Designing a minibinder against a Mucilaginibacter BLUF domain

The target is a BLUF domain-containing protein from Mucilaginibacter.

Target sequence: MKYLIYMSSATELMNNEQLFELLTVSRKNNTDRNLTGMLLYGEGAFVQVLEGEADILDATYETIKADKRHKNIIQIISGNMEKRNFQNWSMGFKSVDKKMVKEFEDFIDVRNNGLLIEDQTHPAVIVLKTFASANNMV

Starting binder sequence: QFTPEEFARVAALFFDLWRKMARRYPDGDMTPDNLLAFLREEAPEYTEEEVRMLEEFLEEARRR

Structure prediction before any mutation:
């Protein structure tokens, strides 16, 4: 099984409706492909972790790279993994805008919402925590 | 290879570098090679250790 993490810029700042539409489509596509992950959004920047079967994940990443809602896409890290960090989440979400958080059922707060990530030293967990800290999401 | 603590530090430095490049070159192509070139422009803003960590991180990203 494989994971990857990428960062990108939104082509324009996204409001709640745009983020909701993005999450709705992403959750369906991930469920259909048995992908799990987490998306962070702050001040026009996305950081996303995806986990799943390698060929499916690589094909999905090519689709993500072609999406015109973002640009400046760079894959931060990828690798093999033995178990998922986000097993119960087709796409978890967190935003720096606190009122957006209230509207999304898959909001993940590492301390408060029951997401238990056993491997706190896993690169994907470290990147997410680092980005969240930089944007006051924790 | 980074320890978990070192990886957290270099990830934070990378986010800083990435943001600066995106602001300075909004139409630029965000590749590891371009980020390495940009790091050389920004080197005075970082310590020698931070530059070394960013270079190692970006070199690994280039191989993907």
């Amino acid at each position: 099984m494989k994971y990857l993490i990428y960062m990108s810029s939104a082509t324009e700042l996204m409001n709640n409706e745009q983020l909701f539409e993005l999450l709705t489509v992403s959750r369906k596509n991930n469920t259909d492909r048995n992908l799990t992950g987490m998306l962070l959004y702050g001040e026009g920047a996305f950081v996303q972790v995806l986990e799943g079967e390698a060929d499916i994940l690589d094909a999905t990443y090519e689709t993500i790279k072609a999406d015109k809602r973002h640009k400046n896409i760079i894959q931060i890290i990828s690798g093999n993994m033995e178990k998922r960090n986000f097993q119960n989440w087709s796409m978890g979400f967190k935003s720096v805008d606190k009122k957006m958080v209230k509207e999304f059922e898959d909001f993940i707060d590492v301390r408060n919402n029951g997401l238990l990530i056993e491997d706190q030293t896993h690169p994907a967990v470290i990147v997410l925590k680092t980005f969240a800290s930089a944007n006051n999401m924790v | 290879q980074f320890t978990p603590e070192e990886f957290a530090r270099v990830a934070a430095l990378f986010f800083d570098l990435w943001r600066k490049m995106a602001r300075r070159y909004p139409d630029g192509d965000m590749t590891p090679d371009n980020l390495l070139a940009f790091l050389r422009e920004e080197a005075p803003e970082y310590t020698e250790e931070e530059v070394r960590m960013l270079e190692e991180f970006l070199e690994e990203a280039r191989r993907r």

All structures and binding effects here are computed predictions, not measurements.

The first design changes the binder's A to I at position 61, in helix 3, and R to Q at position 64, at the C terminus. A61 only grazes target Q75, while R64 lies against target I77 and hydrogen-bonds to the I76 backbone. Carrying both mutations, the binder is predicted to bind more strongly, and it becomes the template, the base for further mutation. I61 packs against target I74 and I76, plausibly filling hydrophobic space that alanine cannot. Q64 keeps arginine's contacts and adds hydrogen bonds to Q75 and the S78 backbone. Either mutation could be responsible.

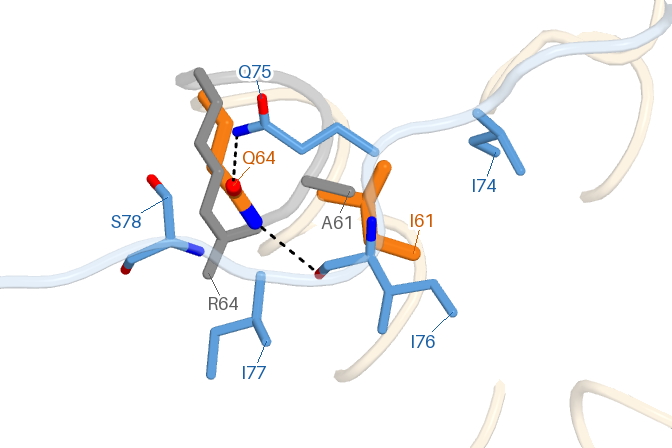
A61I and R64Q beside target I74 to S78, with old side chains gray, new ones orange and target residues blue. In every panel, a dashed line is a polar contact in that particular model; the discussion ignores those that don't recur across predictions.

Next is A to E at position 8, in helix 1, where alanine brushes target I126 and T130. This variant is predicted to bind no differently, so the template stands. E8 rests on I126 and binder F15 reaches target V127, apparently to little benefit.

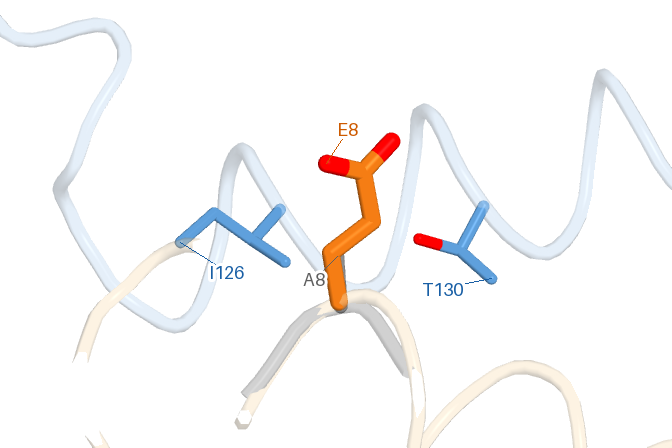
A8E beside target I126 and T130.

Early in helix 1, P to E at position 4 replaces a proline resting on target T121. Predicted affinity is maintained, and the template keeps proline. Glutamate touches both T121 and I126, which suggests the ring is dispensable.

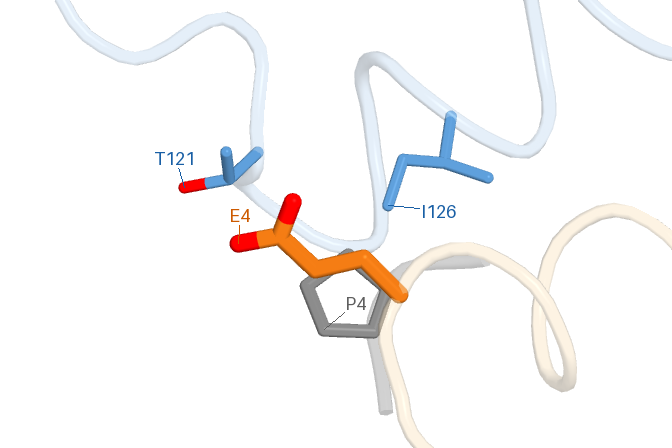
P4E beside target T121 and I126.

Another design pairs A to S at position 11 with F to K at position 15. Both helix 1 residues touch target T130, and F15 also meets M7 and F131. Were the binder to take these on, little change in binding would be expected, and neither is adopted. S11 still touches T130. K15 retains M7 and F131 and hydrogen-bonds to the F131 backbone, while binder F14 gains M7, perhaps offsetting the lost ring.

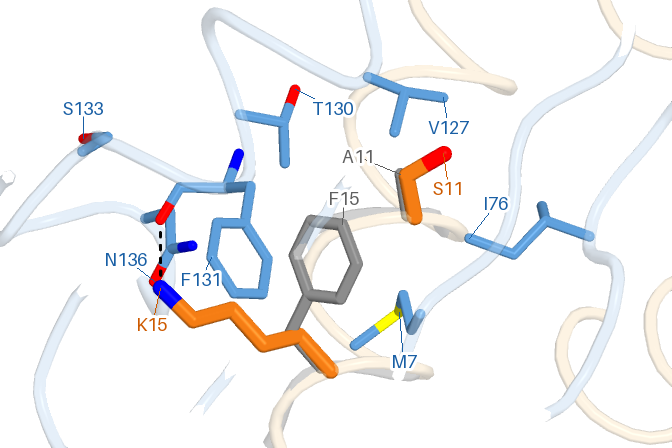
A11S and F15K near target M7, T130 and F131.

F to L at position 14 comes with G to A at position 28. F14, in helix 1, covers target I74 and I76, and the loop glycine skims target N72. With both, the binder probably binds much as the unchanged template does. L14 shifts to M7, and binder A28 and W18 gain hydrogen bonds to N72. Binder P32 leaves I74 and Q64 loses its bond to Q75, so gains and losses may cancel.

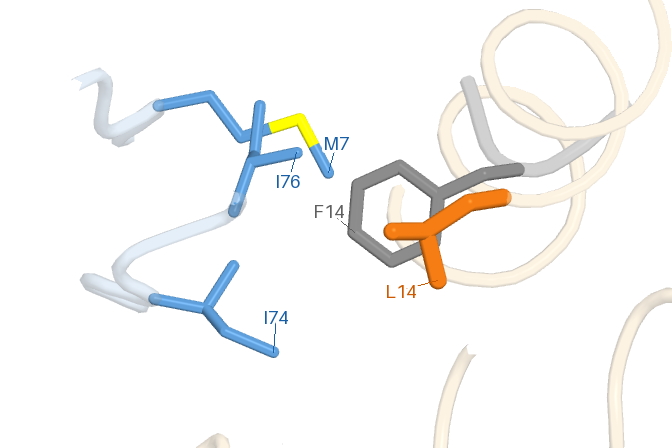
F14L among target M7, I74 and I76.

The next design combines F to M at position 15 with W to K at position 18. F15 touches target M7, T130 and F131, while W18, further along helix 1, spans M7, S8, S9 and A45. This variant is a weaker binder in the model and is dropped. M15 keeps phenylalanine's partners, K18 reaches only M7, and binder P32 leaves I74. Losing both aromatic rings, or putting a charge beside M7, may be the cost.

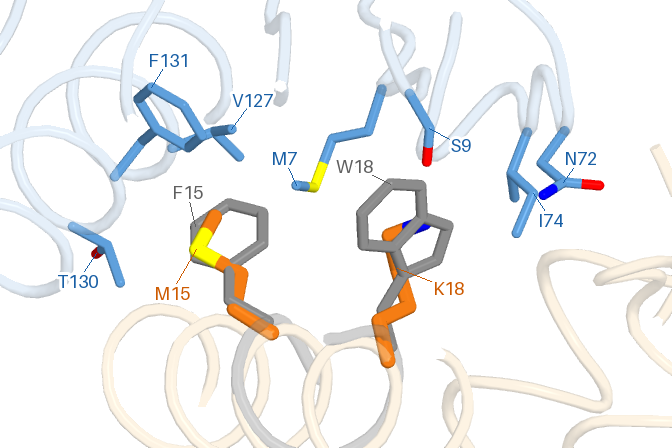
F15M and W18K near target M7, S9, T130 and F131.

In the loop after helix 1, M to L at position 30 replaces a residue lying against target N72. Computed affinity improves, and this becomes the template. L30 keeps that packing and adds a hydrogen bond from its backbone to N72, while binder F14 gains target M7. The less flexible leucine may seat the loop better.

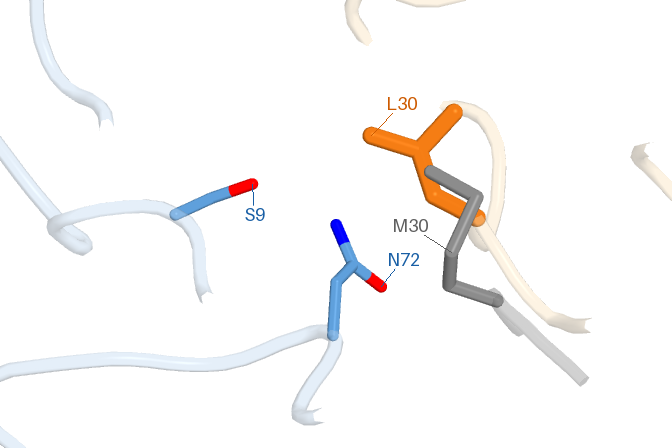
M30L beside target S9 and N72.

A to K at position 8 is tried with F to L at position 14. A8 scarcely reaches target I126 and T130, and F14 now rests on M7 and I76. Adopting the pair would weaken predicted binding, so the template stays. K8 meets I126, but L14 loses I76 and only grazes M7. Thinner packing is a possible cause, although L14 was tolerated alongside A28 and lysine may share the blame.

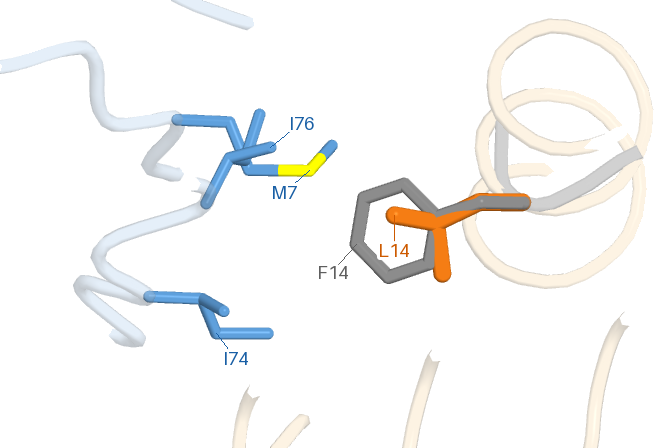
F14L near target M7, I74 and I76.

L to E at position 30 alters the residue that packs and hydrogen-bonds with target N72. Carrying glutamate, the binder is probably weaker, and leucine is retained. E30 hydrogen-bonds to S9 and N72, but binder F14 and F57 both lose target I76. The polar contacts seem not to repay the lost hydrophobic packing.

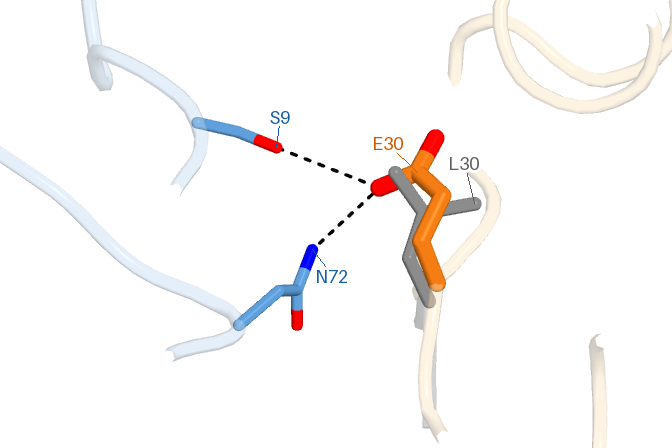
L30E beside target S9 and N72.

R to S at position 19 accompanies I to N at position 61. R19, in helix 1, hydrogen-bonds to target N135, and I61 covers I74 and I76. This variant is predicted to bind far more weakly and is discarded. S19 has no stable partner, N61 keeps only I74, and binder Q64 loses its bonds to Q75 and I76. A polar amide probably suits these isoleucines poorly, though losing arginine may also matter.

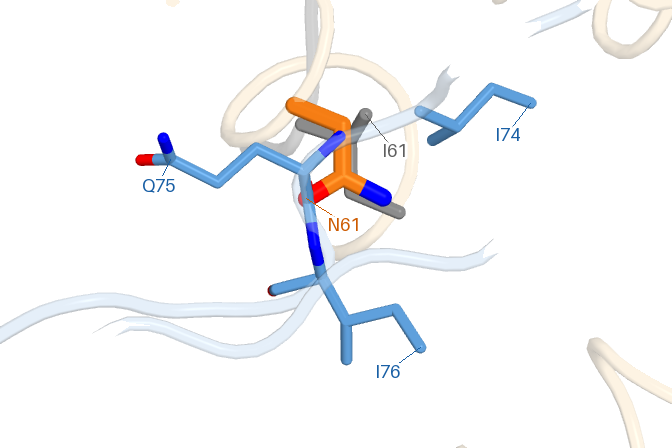
I61N beside target I74, Q75 and I76.

Another design has A to G at position 11 and I to A at position 61, trimming side chains that touch target T130 and the I74/I76 pair, respectively. Predicted affinity falls sharply, and the template stands. Both new residues hardly reach the target, and binder Q64 again loses its bonds to Q75 and I76. This suggests I61 holds the C terminus in place, though glycine could also loosen helix 1.

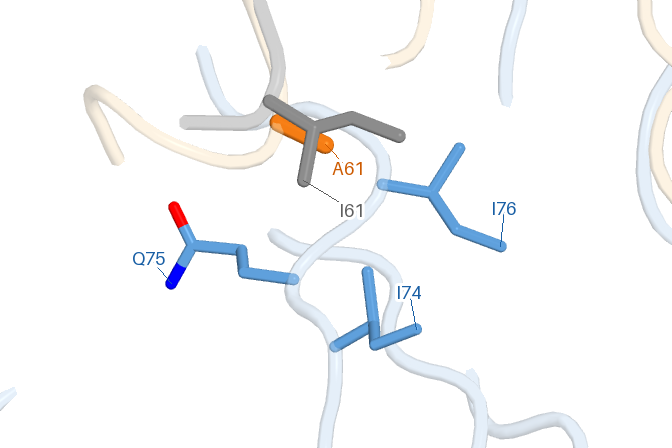
I61A beside target I74, Q75 and I76.

F to P at position 14 replaces the ring lying on target M7 and I76. Were the binder to take it on, a large loss of binding would be expected, so F14 stays. No reliable bound arrangement emerges. Proline lacks a backbone amide hydrogen and probably disrupts the middle of helix 1.

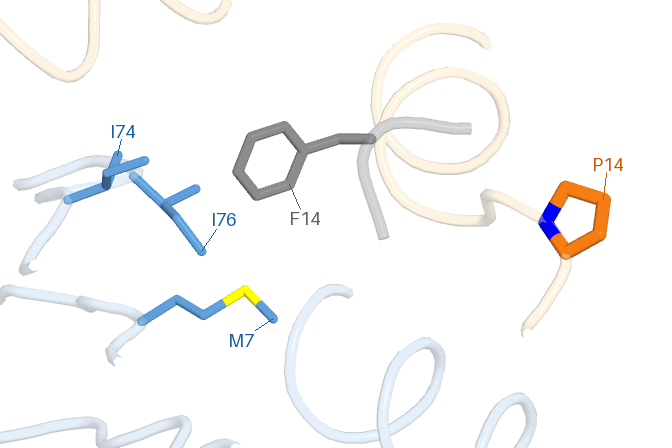
F14P laid onto the earlier design's pose, near target M7, I74 and I76.

A to V at position 8 enlarges the residue that skims target I126 and T130. With valine, the binder is probably weaker, and alanine is kept. V8 packs against I126, but binder F15 loses target V47. The branched side chain may nudge the helix out of place.

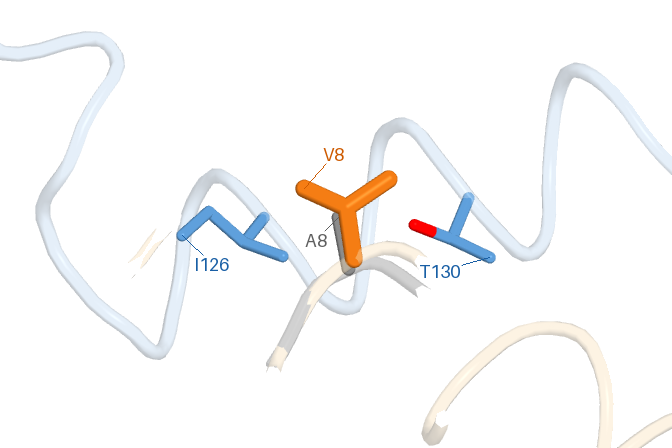
A8V beside target I126 and T130.

Late in helix 1, R to K at position 23 alters a salt bridge partner of target E43. The lysine variant is computed to bind about equally and is not adopted. K23 makes no lasting contact, so this bridge appears to contribute little.

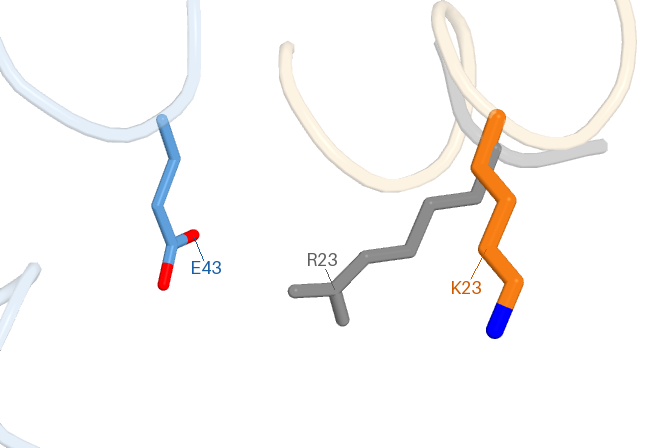
R23K near target E43.

W to H at position 18 is paired with D to E at position 29. W18 spans target M7, S8, S9 and A45, while D29, in the loop, brushes N72. Predicted affinity improves, and both mutations enter the template. H18 touches only M7, and E29 still just brushes N72. Elsewhere, binder F15 gains V127 and R19 hydrogen-bonds to the A134 backbone. A smaller ring may let helix 1 settle better, but neither mutation is tested alone.

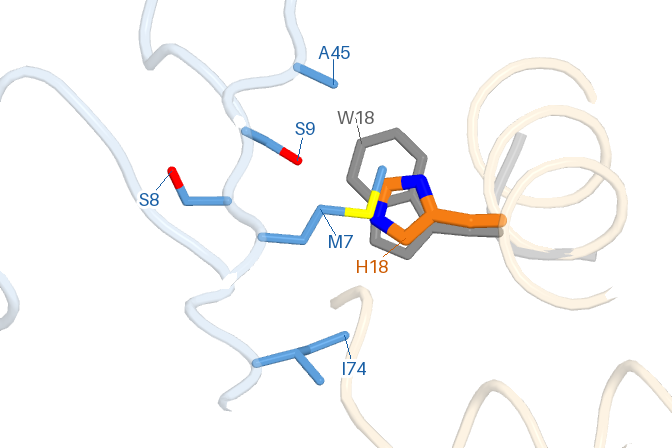
W18H near target M7, S8, S9, A45 and I74.

The next design takes P to K at position 4 and A to L at position 12. P4 rests on target T121, and A12, also in helix 1, just reaches T130. Together they would reduce predicted binding, so neither is kept. K4 retains T121, and L12 packs against T130 and A134. These contacts do not explain the loss.

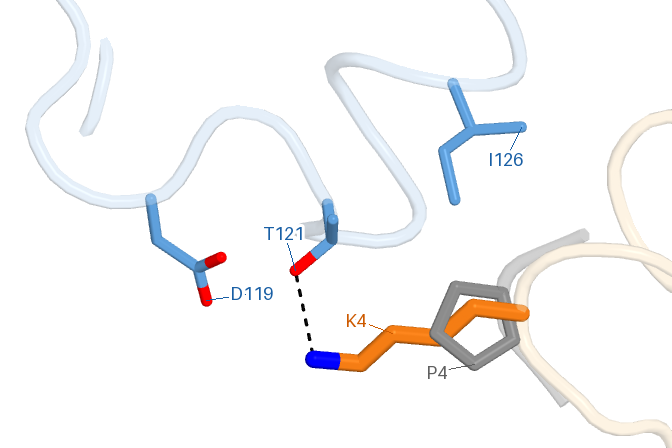
P4K near target D119, T121 and I126.

F to L at position 7 comes with Q to R at position 64. F7, in helix 1, nestles among target I77, P123, I126 and V127, while Q64 hydrogen-bonds to Q75 and the I76 backbone. Carrying both, the binder probably binds no differently, and the template stands. L7 keeps the same partners, suggesting that an aliphatic side chain can serve here. R64 trades the hydrogen bonds for packing along Q75 to I77.

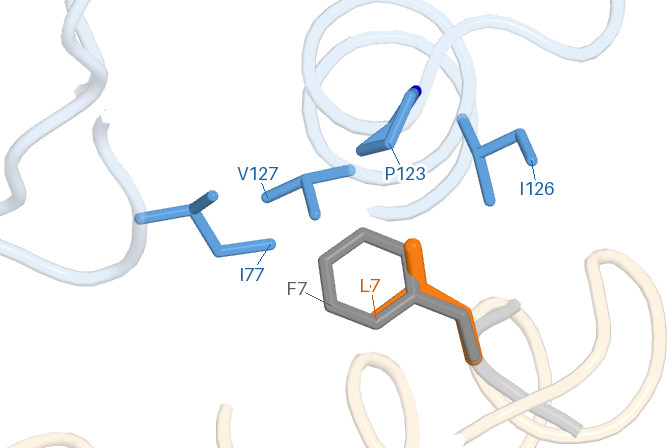
F7L among target I77, P123, I126 and V127.

A to P at position 43 changes a binder helix 2 residue with no stable target contact. This variant matches the template in predicted binding and is not adopted. Proline makes no lasting contact either, which likely explains the indifference.

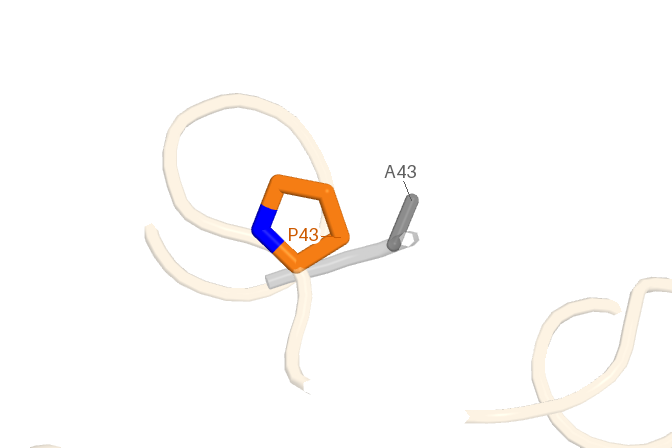
A43P, with no target residue close enough to draw.

R to V at position 19 joins L to H at position 30. R19 now forms a salt bridge with target E43 and bonds to the A134 backbone, while L30 engages N72. Computed affinity worsens, and the template stays. V19 only grazes M7, and H30 touches N72 without the backbone hydrogen bond. Binder A11 loses T130, F15 loses I76 and R23 loses E43, suggesting a shift in helix 1 that either mutation could cause.

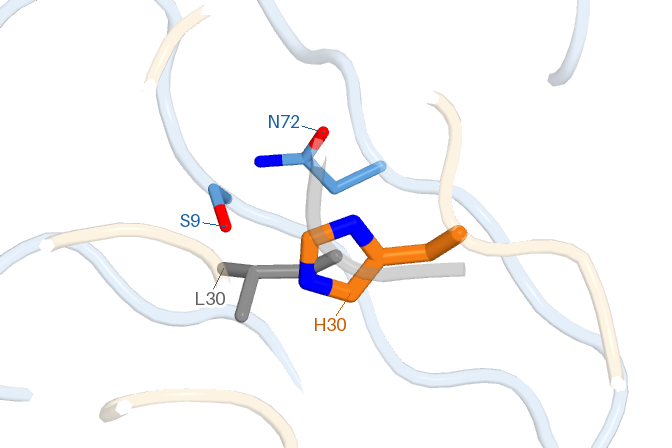
L30H beside target S9 and N72.

The best design overall carries W18H, D29E, M30L, A61I and R64Q. It is predicted to bind far better than the starting binder, with a confidently modelled interface.

Final binder sequence: QFTPEEFARVAALFFDLHRKMARRYPDGELTPDNLLAFLREEAPEYTEEEVRMLEEFLEEIRRQ

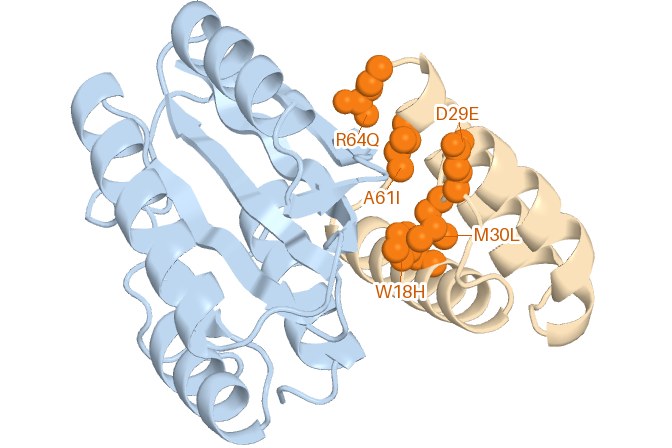
The final complex, with the target pale blue, the binder pale orange and side chains that differ from the start as orange spheres.

The predictions favor hydrophobic coverage of the target's strand residues M7, I74, I76 and I77 and its helix from P123 to F131. Binder F7, F14 and F15 supply this from helix 1, and F57 and I61 from helix 3. A substantial nonpolar side chain at 61 looks especially valuable, while leucine at 7 and lysine at 15 are tolerated in the pairs tried.

Around that core, the predictions favor leucine at 30 against target N72, histidine at 18 together with glutamate at 29, and arginine at 19 reaching target E43 and A134. Glutamine at 64 can hydrogen-bond to the target strand, though arginine appears workable too. Small residues suffice at 8, 11 and 12. The models argue against proline at 14, valine at 8 and glutamate at 30 and, less certainly because of accompanying mutations, against lysine at 18 and shortening the side chain at 19 or making 61 small or polar.